Edits to a nanobody designed against zymogen granule membrane protein 16-like

Target, zymogen granule membrane protein 16-like from Monodelphis domestica: MLALALLALLCVSAESVQPRESSYNGEYGGEGGEPFSHSGNQLDGPITAIRIRVNRYYIVGLQVRYGKEWSNYVGGSQGNLEEILLFPGESIIHVSGRYKYHVLQLVFVTDMGRYLLFGKATGTSFNAAPLYPNTVLRFLSGRSGSLINAIGFHWDAYPQ

Starting nanobody binder, numbered sequentially along the chain: QVQLVESGGGSVQAGGSLRLSCAASGQGVDIAIWGWFRQAPGKEREGVAALNTGSGKTYYADSVKGRFTVSLDNAKNTVYLQMNSLKPEDTALYYCAAVSLASLLNKRDSRFAYWGQGTQVTVSA

Predicted complex (target, then binder):
Amino acid sequence: MLALALLALLCVSAESVQPRESSYNGEYGGEGGEPFSHSGNQLDGPITAIRIRVNRYYIVGLQVRYGKEWSNYVGGSQGNLEEILLFPGESIIHVSGRYKYHVLQLVFVTDMGRYLLFGKATGTSFNAAPLYPNTVLRFLSGRSGSLINAIGFHWDAYPQ
Amino acid sequence: QVQLVESGGGSVQAGGSLRLSCAASGQGVDIAIWGWFRQAPGKEREGVAALNTGSGKTYYADSVKGRFTVSLDNAKNTVYLQMNSLKPEDTALYYCAAVSLASLLNKRDSRFAYWGQGTQVTVSA
């Protein structure tokens, strides 16, 4: 009686179908200002803090910490700088906001259930969320000058 | 209005343990998220550990996973940070912070609105 080794059942290397994990929403705002992108900054790690400068009417400027390293500041100098810290492993899973020719409001929603609000509820609304499950906000891009003219959101898997 | 008071800081040799406490007092404010932050001299403030009171989920910085444990005593309205296997790089001023339940449930601005004054932890080699 021959026992066929079922261990010769092939370890067919499962052809891994790589699901798409990156997605983009934007650009929200106007066409003025100069482009900026944090695509290189994402190599320093996940978003761990966000600074937003606001005045009475606008989102004026921003700076984001990736891992332990801050991006260059973009935008203008007129207004109050507000900072939020994210806990390790806390990720932004949704962004809503308002715009016209400039960005007027940003609301970051985290997987801890936090709502982190900047600016005023006026102008055209937008909602940005990842297209793929289990992806989070990895970096920002947009346009800036004396204000934040436009913003876009880049979603991907949490960095390992 | 909620007031947070940290205690339990001090000096310890590397490999030692400390337990930090943060007691909340004040009228009628339920805490939704307890957070521990730290800031070492010349460095930026960083999140260390957090606890969501509704889900019971905890969060830890990679540098402290397996060594630090956050826990809650609801009866005393007090959160703890048990710090084991302490290293010199854990030396910092440790802050307790809180997000109210009302701000979470109402989907309002949920920044950490309440902060303690901090308690010093010093770990010598």
């Amino acid at each position: 009686m021959l026992a066929l080794a079922l261990l010769a059942l092939l370890c067919v290397s499962a052809e891994s179908v790589q699901p798409r994990e990156s997605s983009y929403n934007g650009e929200y705002g106007g066409e003025g200002g100069e482009p900026f992108s944090h695509s290189g900054n994402q190599l320093d790690g996940p978003i761990t803090a966000i600074r937003i400068r606001v005045n009475r009417y606008y989102i004026v400027g921003l700076q984001v910490r990736y891992g332990k390293e801050w991006s260059n500041y973009v935008g203008g100098s007129q207004g109050n700088l507000e900072e939020i810290l994210l806990f390790p492993g806390e990720s932004i899973i949704h962004v809503s906001g308002r715009y016209k020719y400039h960005v007027l409001q940003l609301v970051f929603v985290t997987d801890m259930g936090r709502y982190l609000l900047f600016g005023k509820a006026t102008g055209t609304s937008f909602n940005a969320a990842p297209l793929y499950p289990n992806t989070v906000l990895r970096f920002l891009s947009g346009r800036s000058g004396s204000l934040i003219n436009a913003i876009g959101f880049h979603w991907d898997a949490y960095p390992q | 209005q909620v007031q947070l008071v940290e205690s339990g800081g001090g000096s310890v040799q590397a490999g030692g343990s400390l337990r930090l406490s943060c007691a909340a007092s004040g009228q009628g404010v339920d805490i939704a998220i307890w957070g521990w932050f730290r800031q070492a001299p010349g460095k930026e403030r960083e999140g260390v550990a957090a606890l969501n009171t509704g889900s019971g989920k905890t969060y830890y910085a990679d540098s402290v996973k397996g060594r630090f444990t956050v826990s809650l005593d609801n009866a005393k309205n007090t959160v703890y940070l048990q710090m084991n296997s302490l290293k010199p790089e854990d030396t910092a001023l440790y802050y307790c912070a809180a997000v109210s339940l009302a701000s979470l449930l109402n989907k309002r601005d949920s920044r950490f609105a309440y902060w303690g004054q901090g308690t010093q932890v010093t770990v010598s080699a």

All structures and binding effects described here, however plausible, were computed rather than measured.

Round 1. G35L placed a leucine in the binder's CDR1, where glycine had only grazed target F87. The edit was annotated as affinity-neutral in the prediction, and the starting design remained the incumbent. L35 and binder Y59 both settled against target F87, but binder F37 and R45 left target L85, and binder D109 lost its hydrogen bond to the backbone of target L117. These gains and losses may have cancelled.

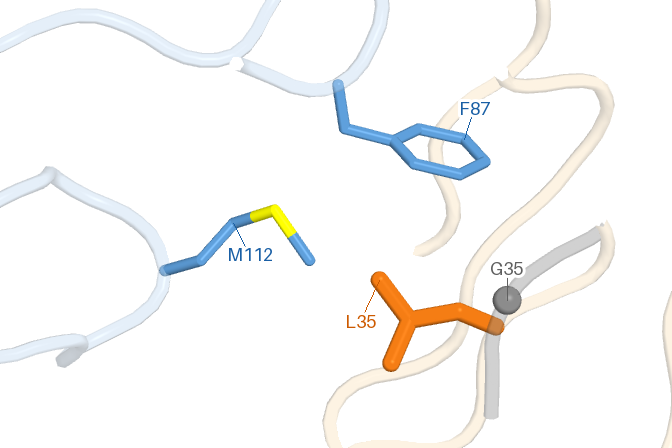
G35L with target F87 and M112, showing the old side chain in gray, the new one in orange and target residues in blue. Dashes in these pictures mark polar contacts in a single prediction; a bond that most other predictions lack is treated as absent in the text.

Round 2. Y59W enlarged a CDR2 aromatic residue that lay against target M112. Binding of this variant was expected to be on par with the incumbent's, and the edit was not kept. W59 retained target M112 and reached target G89, while binder A50 and N52 also engaged that methionine. Loss of the hydrogen bond from binder D109 to target L117 possibly offset the added contact.

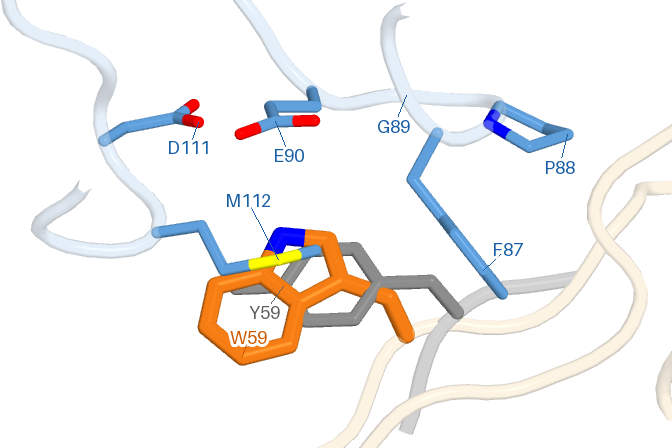
Y59W with target F87, P88, G89, E90, D111 and M112.

Round 3. N52L replaced a CDR2 asparagine that made marginal contact with target M112. The edit was flagged as a predicted affinity gain, and the variant became the incumbent. L52 rested against target M112, with no other contact changes noted. Leucine is close to asparagine in size but nonpolar, so it probably covered the methionine without the cost of burying an amide.

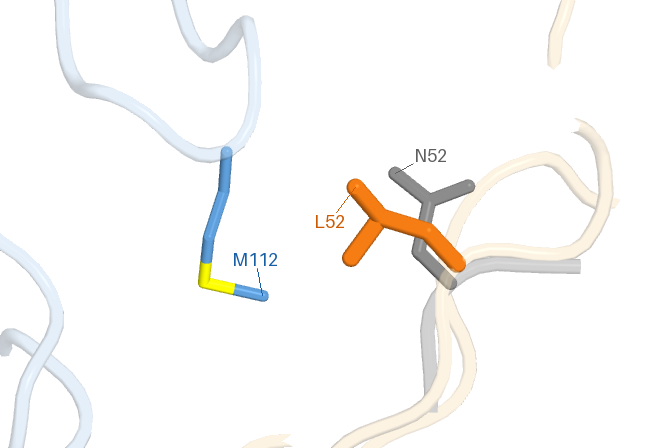
N52L with target M112.

Round 4. A50Y+D109F changed a CDR2 alanine that touched target F87 and a CDR3 aspartate that touched target L117. The computed annotation was strongly affinity-reducing, and the pair was discarded. The binder could not be placed reliably, so no new contacts could be assigned. A tyrosine might have crowded target F87, but neither edit was tested alone.

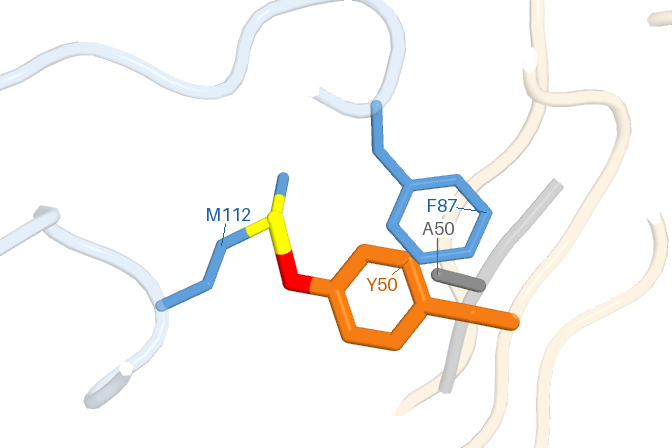
A50Y with target F87 and M112.

Round 5. A50N+S110L altered the same alanine beside target F87, together with a CDR3 serine that contacted target R114 and Y115 and hydrogen-bonded to the latter's backbone. Binding was expected to be far weaker than the incumbent's, and both edits were dropped. No dependable binding geometry emerged. Either an amide beside a hydrophobic ring or a bulkier, nonpolar replacement for the serine could have been responsible.

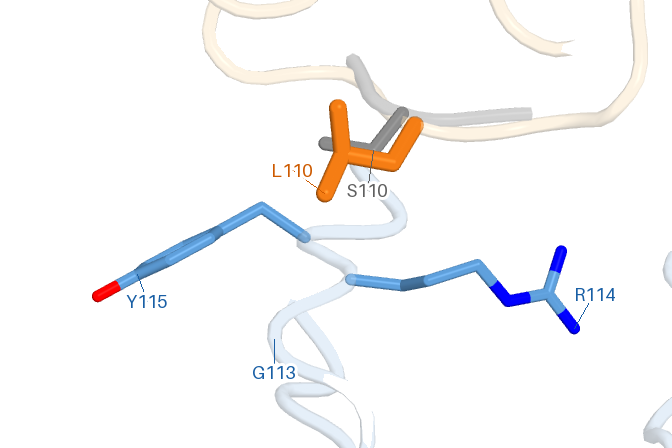
S110L with target G113, R114 and Y115.

Round 6. G35W+F112T replaced the glycine at the edge of target F87 and a CDR3 phenylalanine that lay against target F87 and R114. The prediction flagged a large affinity loss, and the incumbent stood. W35 took up contact with both target residues, whereas T112 had no lasting partner. Supplying an aromatic ring from CDR1 apparently did not substitute for the original arrangement, although the effects of the two edits could not be separated.

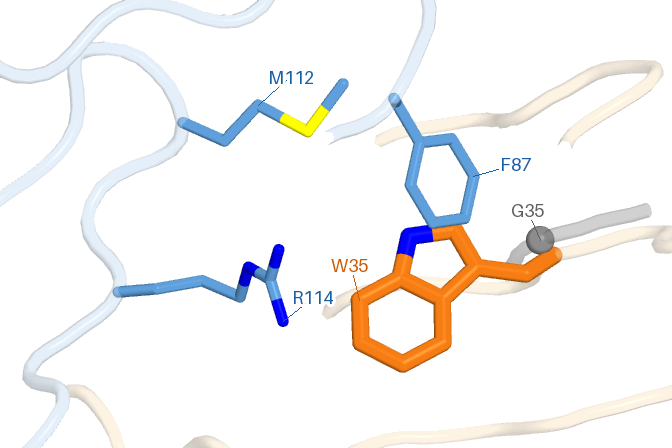
G35W with target F87, M112 and R114.

Round 7. D109Q+A113G changed two CDR3 residues, of which the aspartate had touched target L117 and the alanine had made no consistent contact. The pair was annotated as strongly affinity-enhancing in the prediction and joined N52L in the incumbent. Neither new residue engaged the target steadily. Instead, binder I33 reached target F87, binder E44 switched its salt bridge from target R65 to R51, and the backbone of binder R45 hydrogen-bonded to target R65. Binder A61 left target P88, and binder S110 lost its main-chain pairing with target Y115. Removing a charge or adding glycine flexibility may have let the binder settle differently, but neither edit could be credited alone.

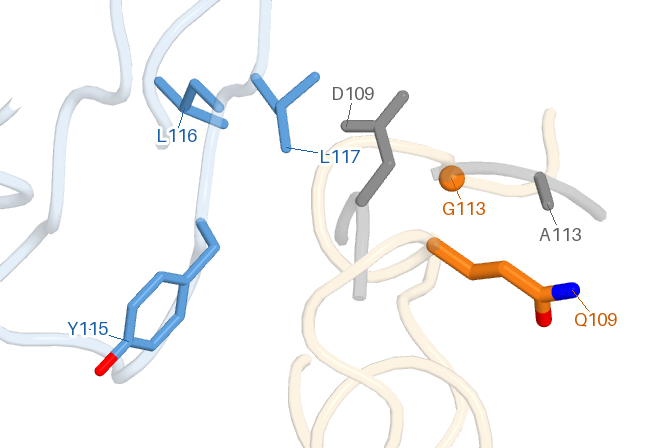
D109Q+A113G with target Y115, L116 and L117.

Round 8. R111E reversed the charge of a CDR3 arginine that formed a salt bridge with target E82, lay across target I84, L116 and F118, and hydrogen-bonded to the backbones of target Y115 and L117. Expected binding was level with the incumbent's, and arginine was retained. E111 held no persistent contact, and binder S110 lost its bond to target Y115, but binder F112 gained target I84 and L116. The phenylalanine may have compensated by covering part of the vacated hydrophobic surface.

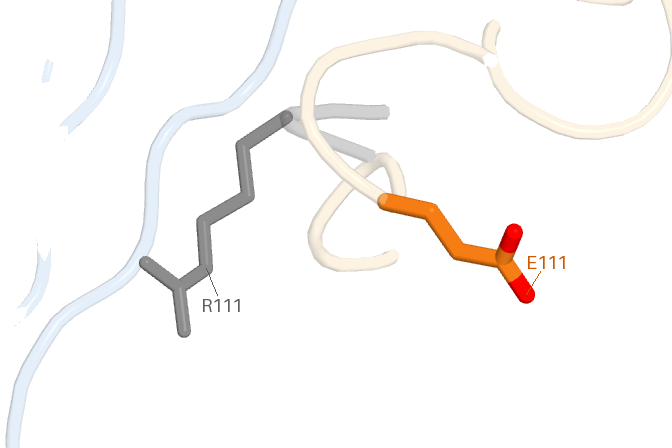
R111E, with the old binder laid onto the new pose and no target residue near enough to be drawn.

Round 9. L104Y+R111H changed that same arginine, the partner of target E82, and a CDR3 leucine that touched target G113 and R114. A large predicted affinity loss was flagged, and the pair was rejected. Y104 kept target G113 and hydrogen-bonded to the backbone of target M112, while H111 only brushed target R114 and L116. The binder shifted, separating its I33, E44 and Y59 from target F87, R51 and P88, respectively. Given round 8, this displacement seemed a likelier cause than the missing arginine contacts alone.

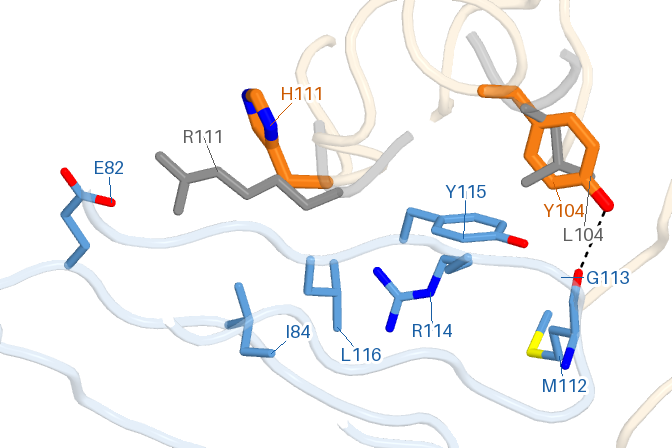
L104Y+R111H with target E82, I84, M112, G113, R114, Y115 and L116.

Round 10. G35A added a methyl group to the glycine bordering target F87. Its computed annotation was strongly affinity-reducing, and glycine stayed. A35 met target F87, but the binder moved, and its I33, F37 and E44 lost target F87, L85 and R51, respectively. New contacts from binder Y59, A61 and Q109 apparently did not compensate. Simple crowding was an inadequate explanation, since the larger leucine had been tolerated in round 1, albeit in the starting design.

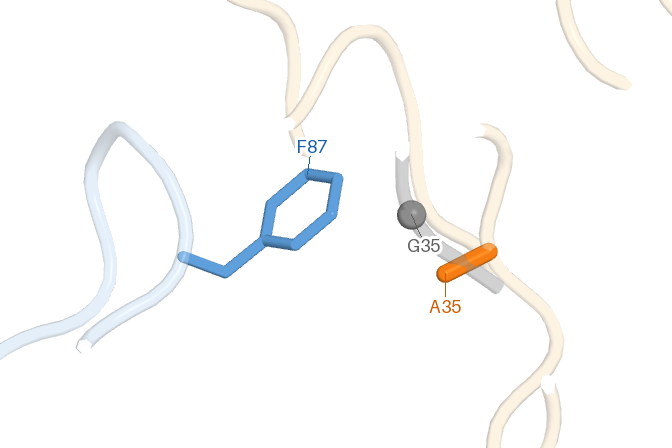
G35A with target F87.

Round 11. S110W replaced the serine that hydrogen-bonded to the backbone of target Y115. This variant was expected to bind much more weakly than the incumbent and was set aside. W110 spread over target G113, R114 and Y115 without that bond. Binder R111 lost target L116 and its main-chain pairing with target Y115, and binder E44 lost its salt bridge to target R51. The bulky indole probably disturbed the loop's fit along the target strand.

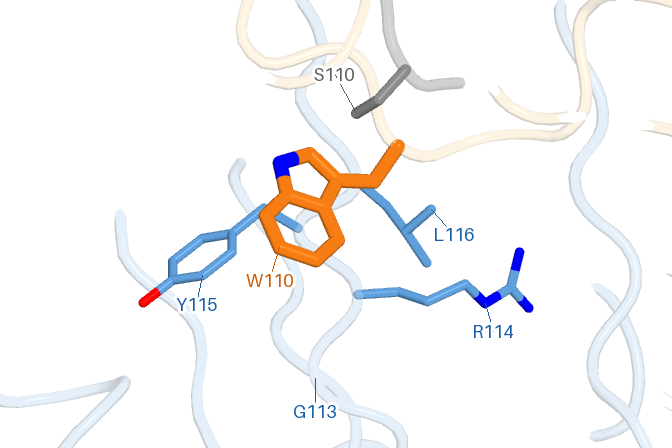
S110W with target G113, R114, Y115 and L116.

Round 12. K107F put an aromatic ring in place of a CDR3 lysine that leaned on target Y115. The prediction flagged essentially no change in affinity, and the edit was not adopted. F107 contacted target V107, Y115 and L117, while binder R111 lost its main-chain bond with target Y115. The broader hydrophobic contact may have been balanced by poorer backbone pairing.

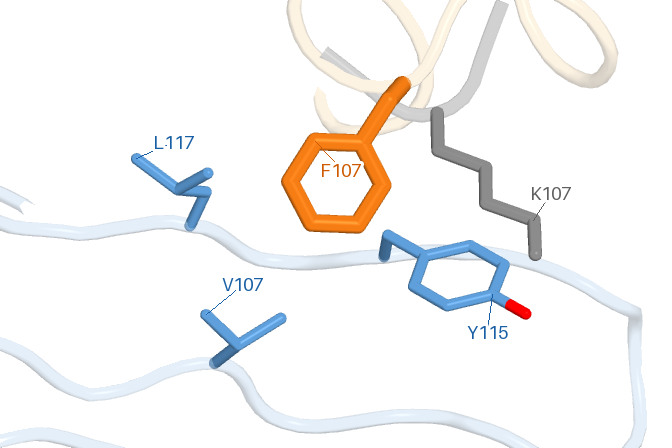
K107F with target V107, Y115 and L117.

Round 13. S110G+R111F changed both residues that bonded to the backbone of target Y115, the arginine having also engaged target E82, I84, L116, L117 and F118. The pair was annotated as strongly affinity-reducing in the prediction and was dropped. G110 formed a main-chain bond with target Y115. F111 kept target I84, L116 and F118 but none of the arginine's polar contacts. Those had been dispensable in round 8, so the contacts did not fully explain the result, and added flexibility from the glycine possibly contributed.

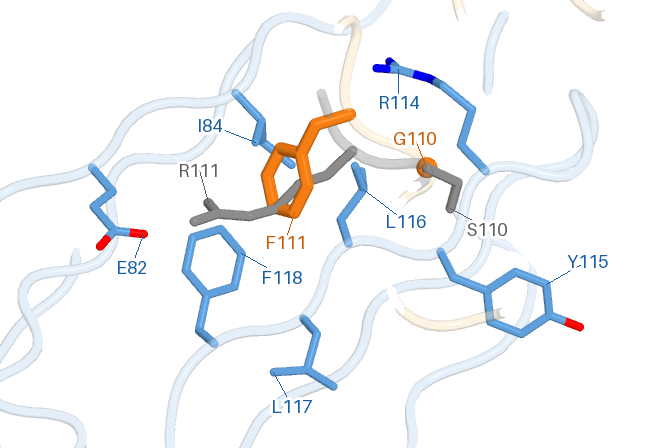
S110G+R111F with target E82, I84 and R114 through F118.

Round 14. I33L+L104I exchanged two residues for their isomers, with I33 having touched target F87, M112 and R114, and L104 target G113 and R114. Binding was expected to be comparable to the incumbent's, and neither edit was kept. L33 preserved the same partners, I104 retained only target G113, and binder V99 picked up target R114. Nonpolar coverage of this patch was probably little changed overall.

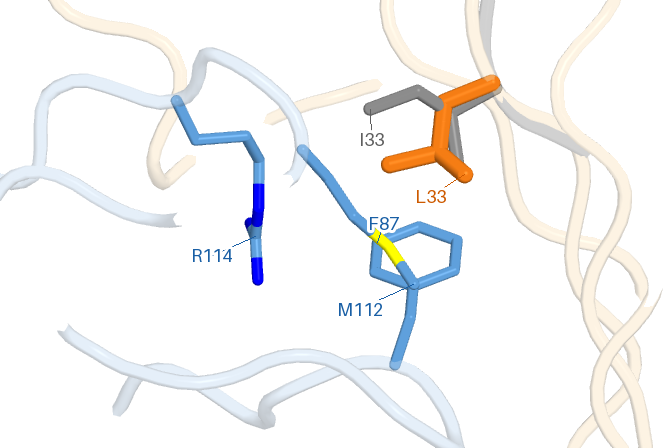
I33L with target F87, M112 and R114.

Round 15. S110N substituted an amide for the serine bonded to the backbone of target Y115. It was flagged as having little predicted effect on affinity, and serine remained. N110 preserved the hydrogen bond and added contact with target R114. A compact polar side chain appeared able to do the serine's job.

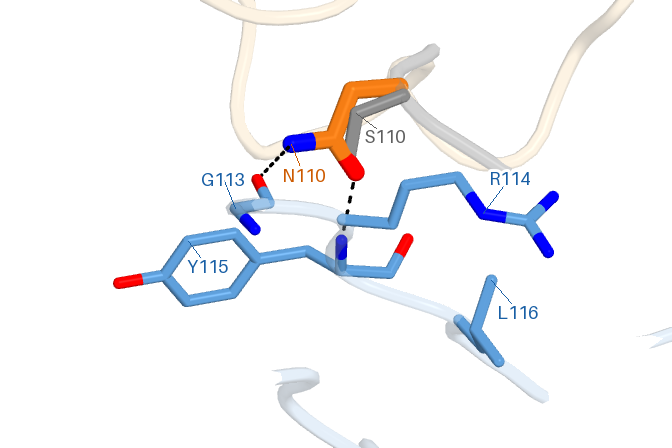
S110N with target G113, R114, Y115 and L116.

Round 16. A50P introduced proline at the CDR2 alanine adjoining target F87. The computed annotation was strongly affinity-reducing, and the edit was discarded. P50 touched target F87 and M112, but binder I33 lost target M112 and binder V99 lost target F87, which binder F112 now contacted. Main-chain pairing with target Y115 passed from binder R111 to S110. Proline restricts the backbone and lacks an amide hydrogen, so it may have distorted the strand supporting this surface.

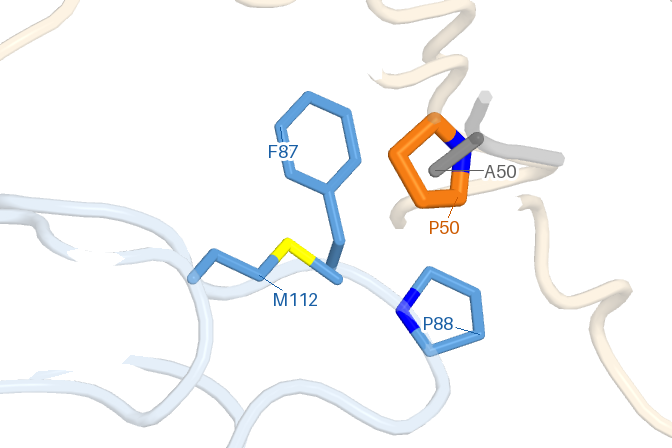
A50P with target F87, P88 and M112.

Round 17. G35Y+L52Y placed tyrosines at the glycine that skimmed target F87 and the leucine that covered target M112. Expected binding was far weaker than the incumbent's, and the pair was rejected. The modelled complex was too uncertain for contacts to be read. The rings might have overfilled the space around these target residues, but the loss could not be assigned to either edit.

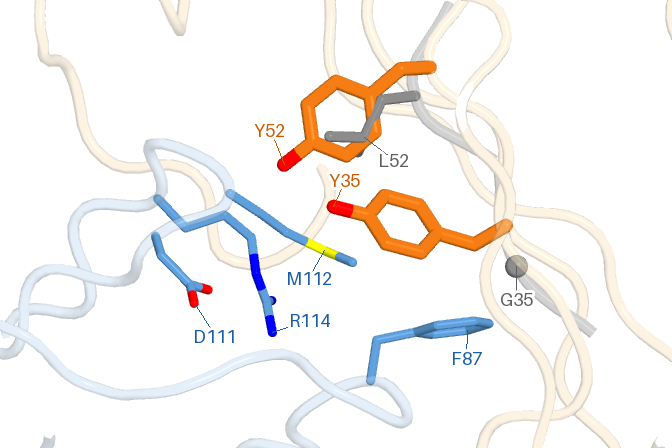
G35Y+L52Y with target F87, D111, M112 and R114.

The best design overall was the incumbent from round 7, carrying N52L+D109Q+A113G. It was predicted to bind far better than the starting design, and its interface was modelled with confidence.

Final sequence: QVQLVESGGGSVQAGGSLRLSCAASGQGVDIAIWGWFRQAPGKEREGVAALLTGSGKTYYADSVKGRFTVSLDNAKNTVYLQMNSLKPEDTALYYCAAVSLASLLNKRQSRFGYWGQGTQVTVSA

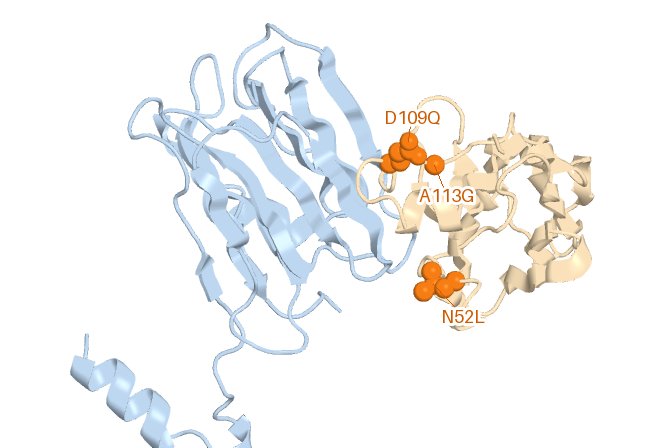
The whole final complex, with the target in pale blue, the binder in pale orange and side chains that differ from the start as orange spheres.

The predictions favored compact nonpolar side chains around target F87 and M112. Binder I33, A50 and V99 met the phenylalanine, I33 and L52 met the methionine, and L104 covered neighboring target G113 and R114. Leucine at binder position 52 was the only improvement traced to a single edit. Aromatic residues extended this surface, with binder F37 and W115 on target L85 and binder Y59 over target P88, G89 and M112. Framework E44 and R45 supplied polar contacts to target R51, W70 and R65, although neither was edited.

In CDR3, the predictions favored Q109 and G113 as a pair, and a small polar residue, serine or asparagine, at position 110 to bond with the backbone of target Y115. Binder R111 linked target E82 to the hydrophobic patch of target I84, L116 and F118, yet glutamate was tolerated there, with binder F112 covering part of that patch.

The predictions disfavored alanine at binder position 35, proline at 50 and tryptophan at 110. They also disfavored every pair that put an aromatic residue at 35, enlarged A50, or placed histidine or phenylalanine at 111, although individual contributions were unresolved. Added contact from W59 or F107 brought no predicted affinity gain, suggesting that a new contact had to be weighed against those it displaced elsewhere.